# Side-chain replacements in a minibinder against an RNA-binding protein

The target is an RNA-binding protein, or possibly one domain of it. Its site combines a largely nonpolar helical face with neighboring loops that offer backbone groups, hydrophobic side chains and charges.

Target sequence: MMRSVSSRASRTFLVMPNLDFTLTGEYVELHNLLKITGLADSGGTAKLIVASGAVKVDGAVELRKTCKIRAGQVVLLGDTRIAVREA

Starting minibinder, 77 residues: QELSREEEREKLIRELIEFLINFLLFLSRVREIRLAKALGIEIEGDELDEEEAEKVLKYMKNKFKKIIKKIILFFNQ

Here is the predicted structure of the unmutated complex.
Amino acid sequence: MMRSVSSRASRTFLVMPNLDFTLTGEYVELHNLLKITGLADSGGTAKLIVASGAVKVDGAVELRKTCKIRAGQVVLLGDTRIAVREA
Amino acid sequence: QELSREEEREKLIRELIEFLINFLLFLSRVREIRLAKALGIEIEGDELDEEEAEKVLKYMKNKFKKIIKKIILFFNQ
């Protein structure tokens, strides 16, 4: 969690980071996935991001903030790719 | 890490086009929800009430301003 002040913030431009997210249960809701992985700084921002059409799940735009994401699915936001895996 | 000027131009244009498409999808969703409420029809998926729709609209307007600013800066160099 980015609570501390960073004295030298480096932004990675045009990088397509691949993140792996390991479920702790059967699924995670999309807005929570964005918050947990740090792609959104708050739950409110995560919901706005999803509702704005910026997120794709398995290649298709997903507008439902509470969409259940399960193992084997891939979430794309901008250039960041999240592969969701079972425990 | 660094893009050529041509690649940067293409990325900016793609970002603008994707924003416009996403904005049209958002407006279509809002219209769909409003129409369904007027007809008494239930809608699949999350509800997006008027207050939430305004918050999303404001968020998207700010995103648009940032995209336009990048484009203006690109063509002024």
């Amino acid at each position: 969690m980015m609570r501390s002040v960073s004295s030298r913030a480096s932004r990675t431009f045009l990088v397509m980071p691949n993140l792996d997210f390991t479920l702790t249960g059967e699924y995670v809701e999309l807005h929570n996935l964005l918050k947990i992985t740090g792609l959104a700084d708050s739950g409110g921002t995560a919901k706005l991001i999803v509702a704005s059409g910026a997120v794709k799940v398995d290649g298709a735009v997903e507008l439902r903030k509470t969409c259940k994401i399960r193992a084997g699915q891939v979430v794309l936001l901008g250039d960041t790719r999240i592969a969701v895996r079972e425990a | 890490q660094e893009l050529s000027r041509e690649e940067e131009r293409e990325k900016l244009i793609r970002e603008l086009i994707e924003f416009l498409i996403n904005f049209l999808l958002f407006l279509s969703r809002v219209r769909e929800i409003r129409l369904a409420k007027a007809l008494g029809i239930e809608i699949e998926g999350d509800e997006l009430d008027e207050e939430e729709a305004e918050k999303v609209l404001k968020y998207m307007k700010n995103k648009f301003k940032k995209i336009i600013k990048k484009i203006i800066l690109f063509f002024n160099q």

All structures and effects on binding are a prediction model's estimates, presumably reasonable but never measured.

Initially, Val56, Tyr59 and Met60 on the binder's second helix cover target Leu48, Ile49, Ala51 and Ser52. On its first helix, Asn22 meets target Gly53 and Leu25 meets target Val61, while Asp46, in the connecting loop, holds target Arg64, Lys65 and Thr66. Each mutant is made from and compared with the current lead, the best design so far.

## 1. Gly45Gln and Glu52Arg

Gly45Gln with Glu52Arg is computed to be about neutral, so the starting design remains the current lead. Loop position 45 loses a marginal contact with target Arg64, and Arg52, on the second helix, brings positive charge near target Lys65. The binder shifts, gaining a salt bridge from Arg14 to target Asp79 but losing backbone hydrogen bonds to target Gly53 and Lys65. Gains and losses may cancel.

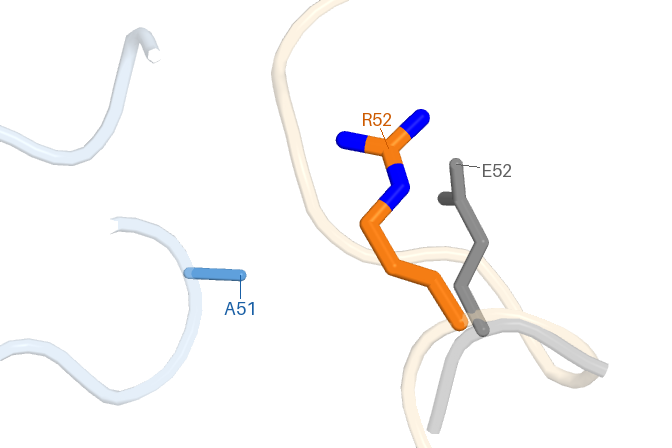
Glu52Arg near target Ala51, with the old binder overlaid on the new pose, the old side chain gray, the new orange and the target blue. Only one of the repeated predictions is pictured each time, with dashes for its possible hydrogen bonds; some don't hold up in repeat predictions, and the text doesn't count them.

## 2. Lys11Arg and Asn22Gln

Lys11Arg and Asn22Gln, both on the first helix, are expected to help and are carried forward. Position 11 has no stable target contact in either form. Asn22 hydrogen-bonds to the backbone of target Gly53, whereas Gln22 rests against target Ala54. The longer amide may fit this loop better, although its effect is not isolated.

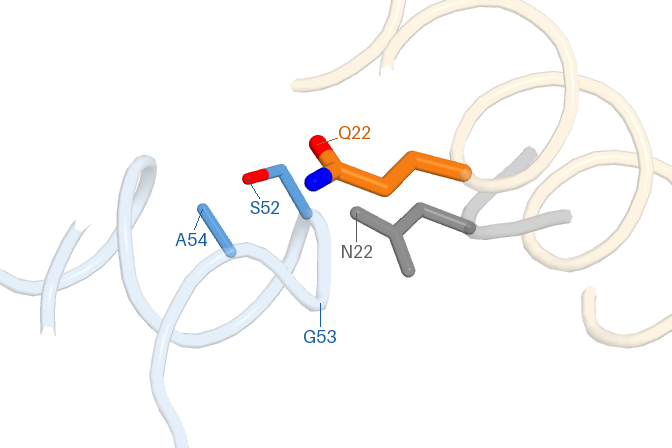
Asn22Gln beside target Ser52, Gly53 and Ala54.

## 3. Leu25Phe and Glu47Asp

With Leu25Phe and Glu47Asp, the design is more likely to bind, by the model, and becomes the current lead. Leu25 has by now lost its hold on target Val61, and the larger phenylalanine restores it. In the loop, Glu47 lies against target Arg64 and pairs with target Lys65; Asp47 instead makes a backbone hydrogen bond to that lysine. Either replacement could supply the gain.

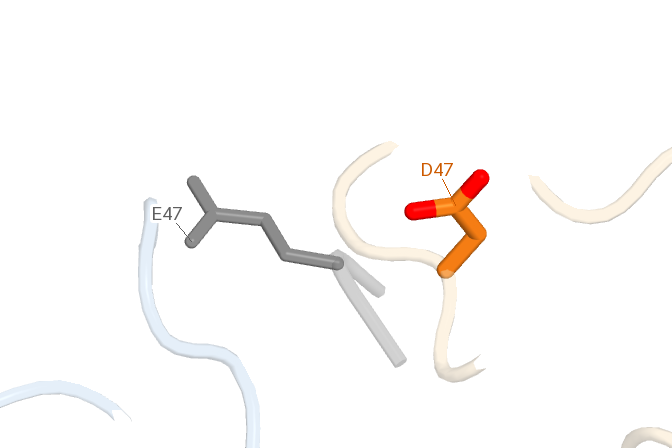
Glu47Asp, with the old binder overlaid on the new pose and no target residue near enough to show.

## 4. Asp46Glu and Met60Phe

Asp46Glu with Met60Phe is computed to be strongly unfavorable and is discarded. In the current lead, Asp46 forms a salt bridge with target Lys65 and hydrogen-bonds to its backbone, while Met60 touches target Ser52. The mutant cannot be placed reliably. A longer acid might overshoot its partners, or a rigid ring might crowd the serine.

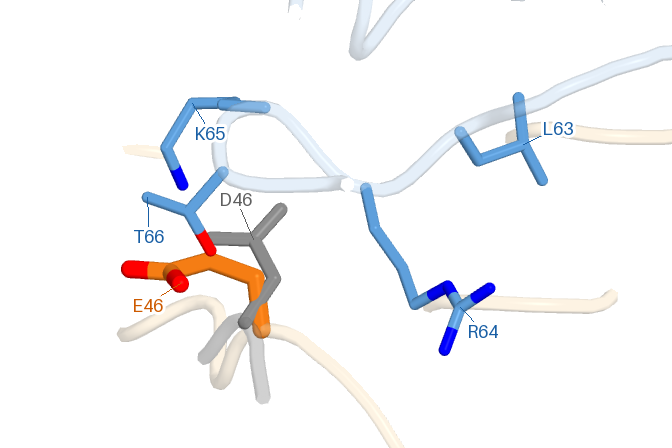
Asp46Glu overlaid on the earlier pose, beside target Leu63, Arg64, Lys65 and Thr66.

## 5. Leu20Pro and Tyr59Phe

Leu20Pro and Tyr59Phe are computed to be favorable, and both join the current lead. Phe59 covers target Leu48, Ile49 and Ser52 just as tyrosine does, and position 20 stays off the interface. Elsewhere, binder Arg11 and Arg14 gain salt bridges to target Asp79. Proline often bends helices and might reposition the first helix, but this is an inference.

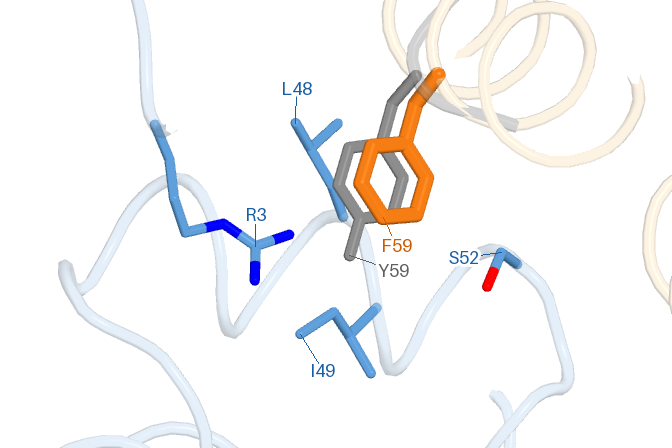
Tyr59Phe near target Leu48, Ile49 and Ser52, with the old binder overlaid on the new pose.

## 6. Glu2Thr and Leu3Tyr

Glu2Thr and Leu3Tyr are expected to make little difference and are not kept. Neither position in the binder's N-terminal tail engages the target steadily, before or after.

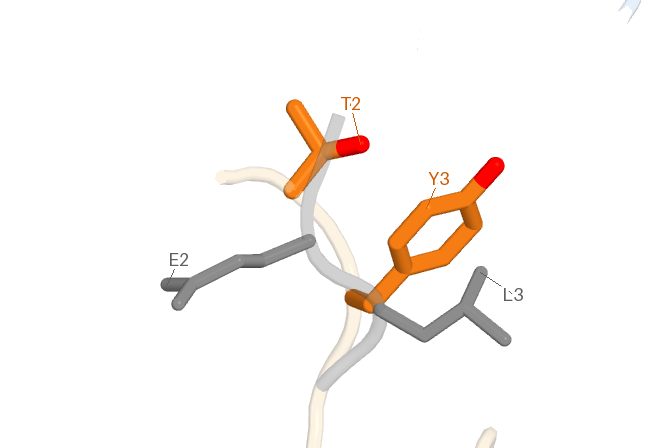
Glu2Thr and Leu3Tyr, with the old binder overlaid on the new pose and no target residue in range.

## 7. Phe59Tyr and Ile72Lys

Phe59Tyr with Ile72Lys leaves the design about as likely to bind, by the model, and the current lead stands. Either ring covers target Leu48, Ile49 and Ser52, while position 72, further along the second helix, makes no lasting contact. The hydroxyl seems tolerated, which argues against crediting its removal for the gain in mutant 5.

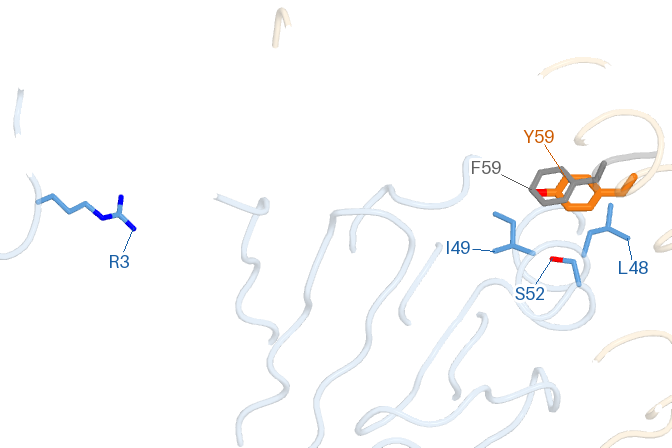
Phe59Tyr beside target Leu48, Ile49 and Ser52.

## 8. Gln22Leu and Phe74Gln

Gln22Leu and Phe74Gln are expected to hurt badly and are dropped. Gln22 normally lies against target Gly53 and Ala54, whereas Phe74, late in the second helix, has no stable target partner. No dependable pose emerges. Leucine may suit the loop's polar backbone poorly, or losing Phe74 may disturb the binder's own packing.

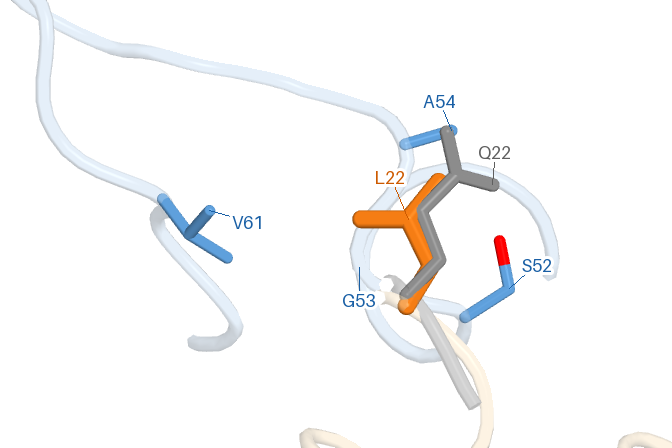
Gln22Leu overlaid on the earlier pose, near target Ser52, Gly53, Ala54 and Val61.

## 9. Phe59Leu and Phe74Leu

The mutant carrying Phe59Leu and Phe74Leu is much less likely to bind, by the model, and is rejected. Leu59 retains target Leu48 but loses target Ile49 and Ser52, while position 74 remains uninvolved. The binder shifts and finds new contacts, including a salt bridge from Glu52 to target Lys47, but its Asp46 releases target Thr66. Leucine is plausibly too small to span the helical patch.

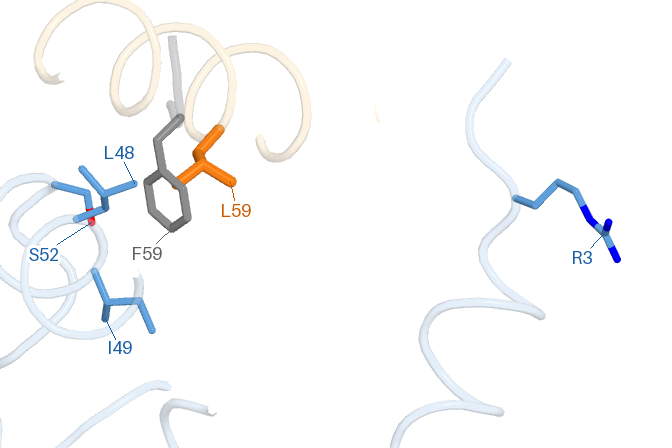
Phe59Leu beside target Leu48, Ile49 and Ser52.

## 10. Val56Asn and Phe74Leu

Val56Asn with Phe74Leu is computed to be highly unfavorable, leaving the current lead in place. Val56 nestles against target Leu48, Ala51 and Ser52, where burying an amide would probably be costly. However, the mutant has no trustworthy pose, and Phe74Leu, shared with the previous mutant, could contribute from outside the interface.

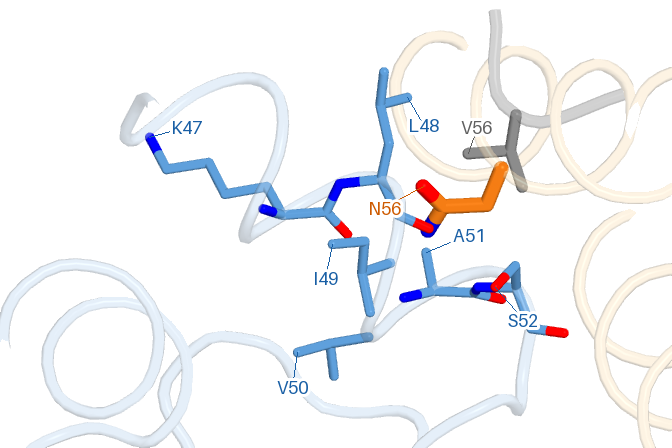
Val56Asn overlaid on the earlier pose, near target Leu48, Ala51 and Ser52.

## 11. Leu48Asn and Lys70Tyr

Together, Leu48Asn and Lys70Tyr are expected to hurt greatly, and neither is retained. The binder's own Leu48, in its loop, only grazes target Ala51 and Lys65, and its second-helix Lys70 has no persistent contact. These sparse contacts do not explain why the mutant lacks a reliable pose.

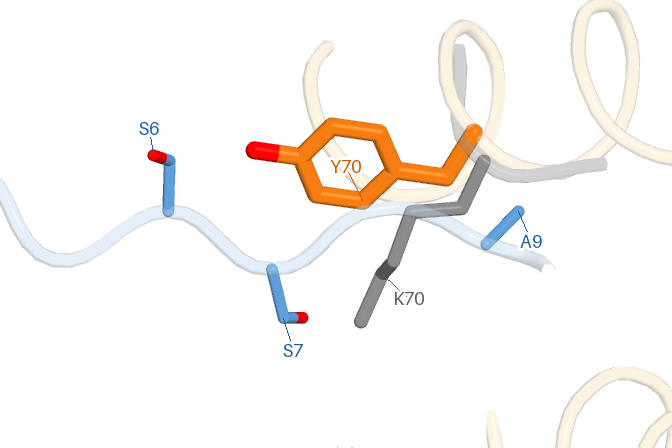
Lys70Tyr overlaid on the earlier pose, near target Ser6, Ser7 and Ala9.

## 12. Arg14Tyr and Phe59His

By the model, Arg14Tyr and Phe59His make the design far less likely to bind, so both are discarded. Tyr14 loses the salt bridge to target Asp79, His59 merely brushes target Leu48 and Ser52, and the binder moves. Weakening a charge pair and a nonpolar contact together may account for the large loss.

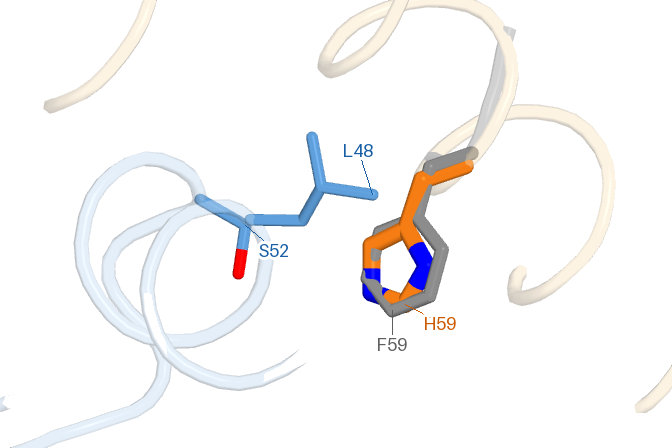
Phe59His near target Leu48 and Ser52, with the old binder overlaid on the new pose.

## 13. Gln1Asn and Leu3Ile

Gln1Asn with Leu3Ile is computed to be essentially neutral, and the current lead is unchanged. Both are conservative replacements in the tail, which again forms no regular contact with the target.

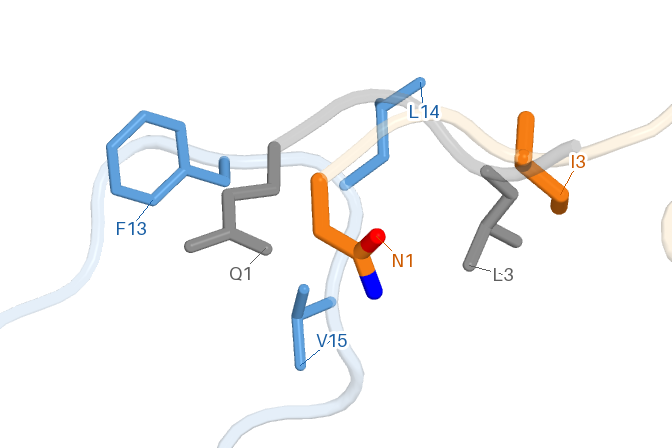
Gln1Asn and Leu3Ile with target Phe13, Leu14 and Val15.

## 14. Arg11Lys and Phe59His

Arg11Lys and Phe59His are expected to hurt and are not adopted. Lys11 keeps the salt bridge to target Asp79 but loses arginine's packing there. His59 holds only target Leu48, suggesting that a smaller, more polar ring covers the patch poorly. The loss is milder than in mutant 12, perhaps because binder Arg14 remains and binder Asp46 gains a salt bridge to target Lys65.

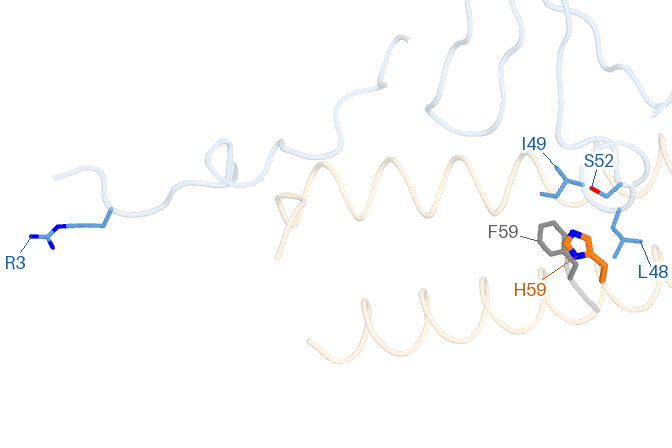
Phe59His beside target Leu48, Ile49 and Ser52.

## 15. Gln22Phe and Gln77Ser

The pair Gln22Phe and Gln77Ser is computed to be very unfavorable and is set aside. No credible pose is found. Because the terminal Gln77 has no stable target contact, the likelier cause is a bulky ring where Gln22 fits against target Gly53 and Ala54.

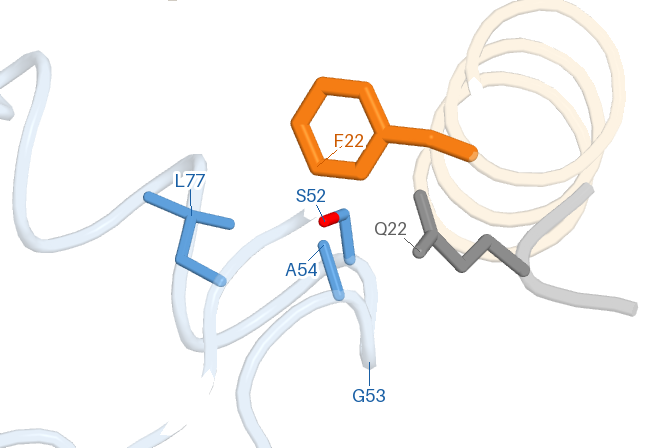
Gln22Phe overlaid on the earlier pose, near target Ser52, Gly53, Ala54 and Leu77.

## 16. Glu52Ile and Phe59Arg

Glu52Ile and Phe59Arg are expected to hurt severely, so the current lead stays. Isoleucine cannot reproduce the salt bridge from Glu52 to target Lys65, and arginine puts charge where Phe59 covers target Leu48 and Ile49. Either could be responsible, but the mutant's placement is too uncertain to tell.

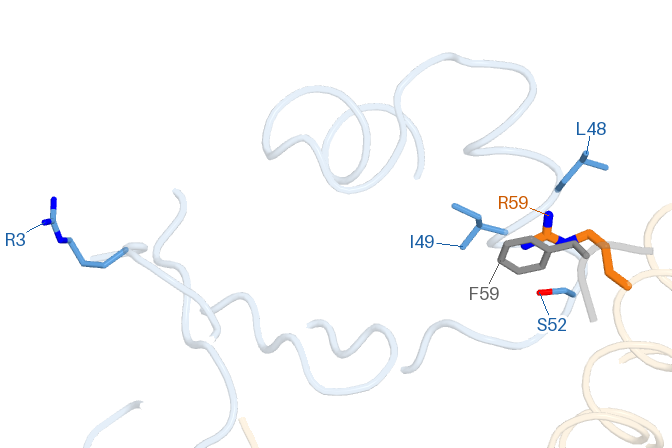
Phe59Arg with target Leu48, Ile49 and Ser52.

## 17. Phe59Tyr and Gln77Arg

Phe59Tyr with Gln77Arg is expected neither to help nor to hurt and is not carried forward. Although the pose moves, Tyr59 still spans target Leu48, Ile49 and Ser52, and terminal position 77 finds no lasting partner. The two aromatic residues again appear interchangeable.

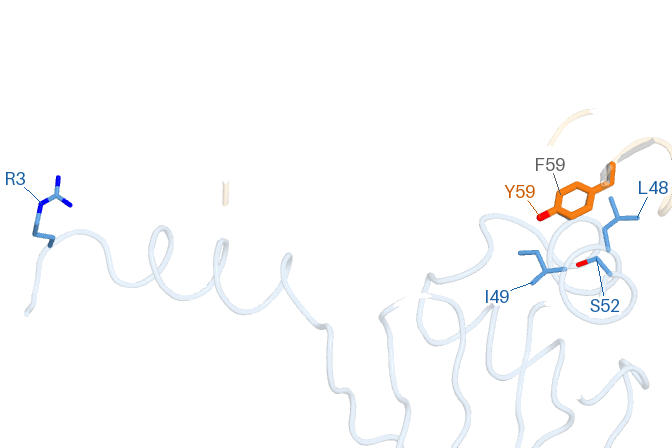
Phe59Tyr with target Arg3, Leu48, Ile49 and Ser52.

## The final design and what the target asks of a binder

The best design is mutant 5, which is far more likely to bind than the starting design, by the model, and has a confidently predicted interface. It carries Lys11Arg, Leu20Pro, Asn22Gln, Leu25Phe, Glu47Asp and Tyr59Phe.

Final sequence: QELSREEERERLIRELIEFPIQFLFFLSRVREIRLAKALGIEIEGDDLDEEEAEKVLKFMKNKFKKIIKKIILFFNQ

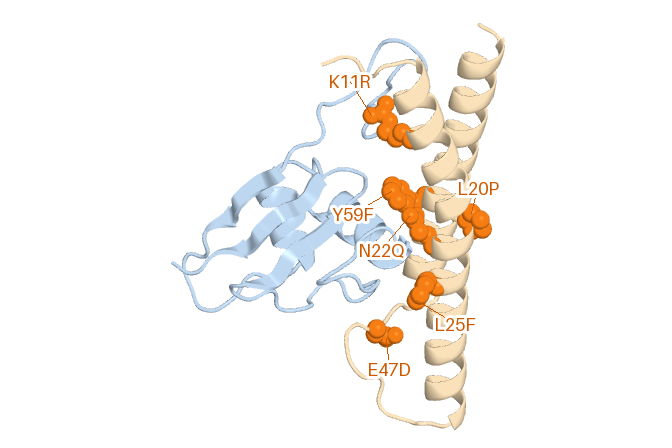
The final complex, with the target pale blue, the binder pale orange and side chains that differ from the start as orange spheres.

Because replacements come in pairs, individual preferences are inferred. Over target Leu48, Ile49, Ala51 and Ser52, the predictions favor nonpolar cover from binder Val56, Met60 and either phenylalanine or tyrosine at 59. On the first helix, they favor glutamine at 22 against target Gly53 and Ala54, and phenylalanine at 25 against target Val61 and Leu63, the latter also contacted by binder Arg29. Complementary polar groups complete the interface: binder Arg11 and Arg14 pair with target Asp79, binder Glu52 pairs with target Lys65, and the binder's short Asp46 hydrogen-bonds to target Lys65 and Thr66.

The predictions argue against leucine, histidine or arginine at binder position 59 and leucine or phenylalanine at 22. On thinner evidence, they also disfavor Tyr14, Glu46, Ile52, Asn56 and Phe60 in the binder. Its N-terminal tail tolerates change, but its Pro20, Leu48, Lys70 and Phe74 are safest retained, since a residue with little target contact may still support the shape that presents the interface.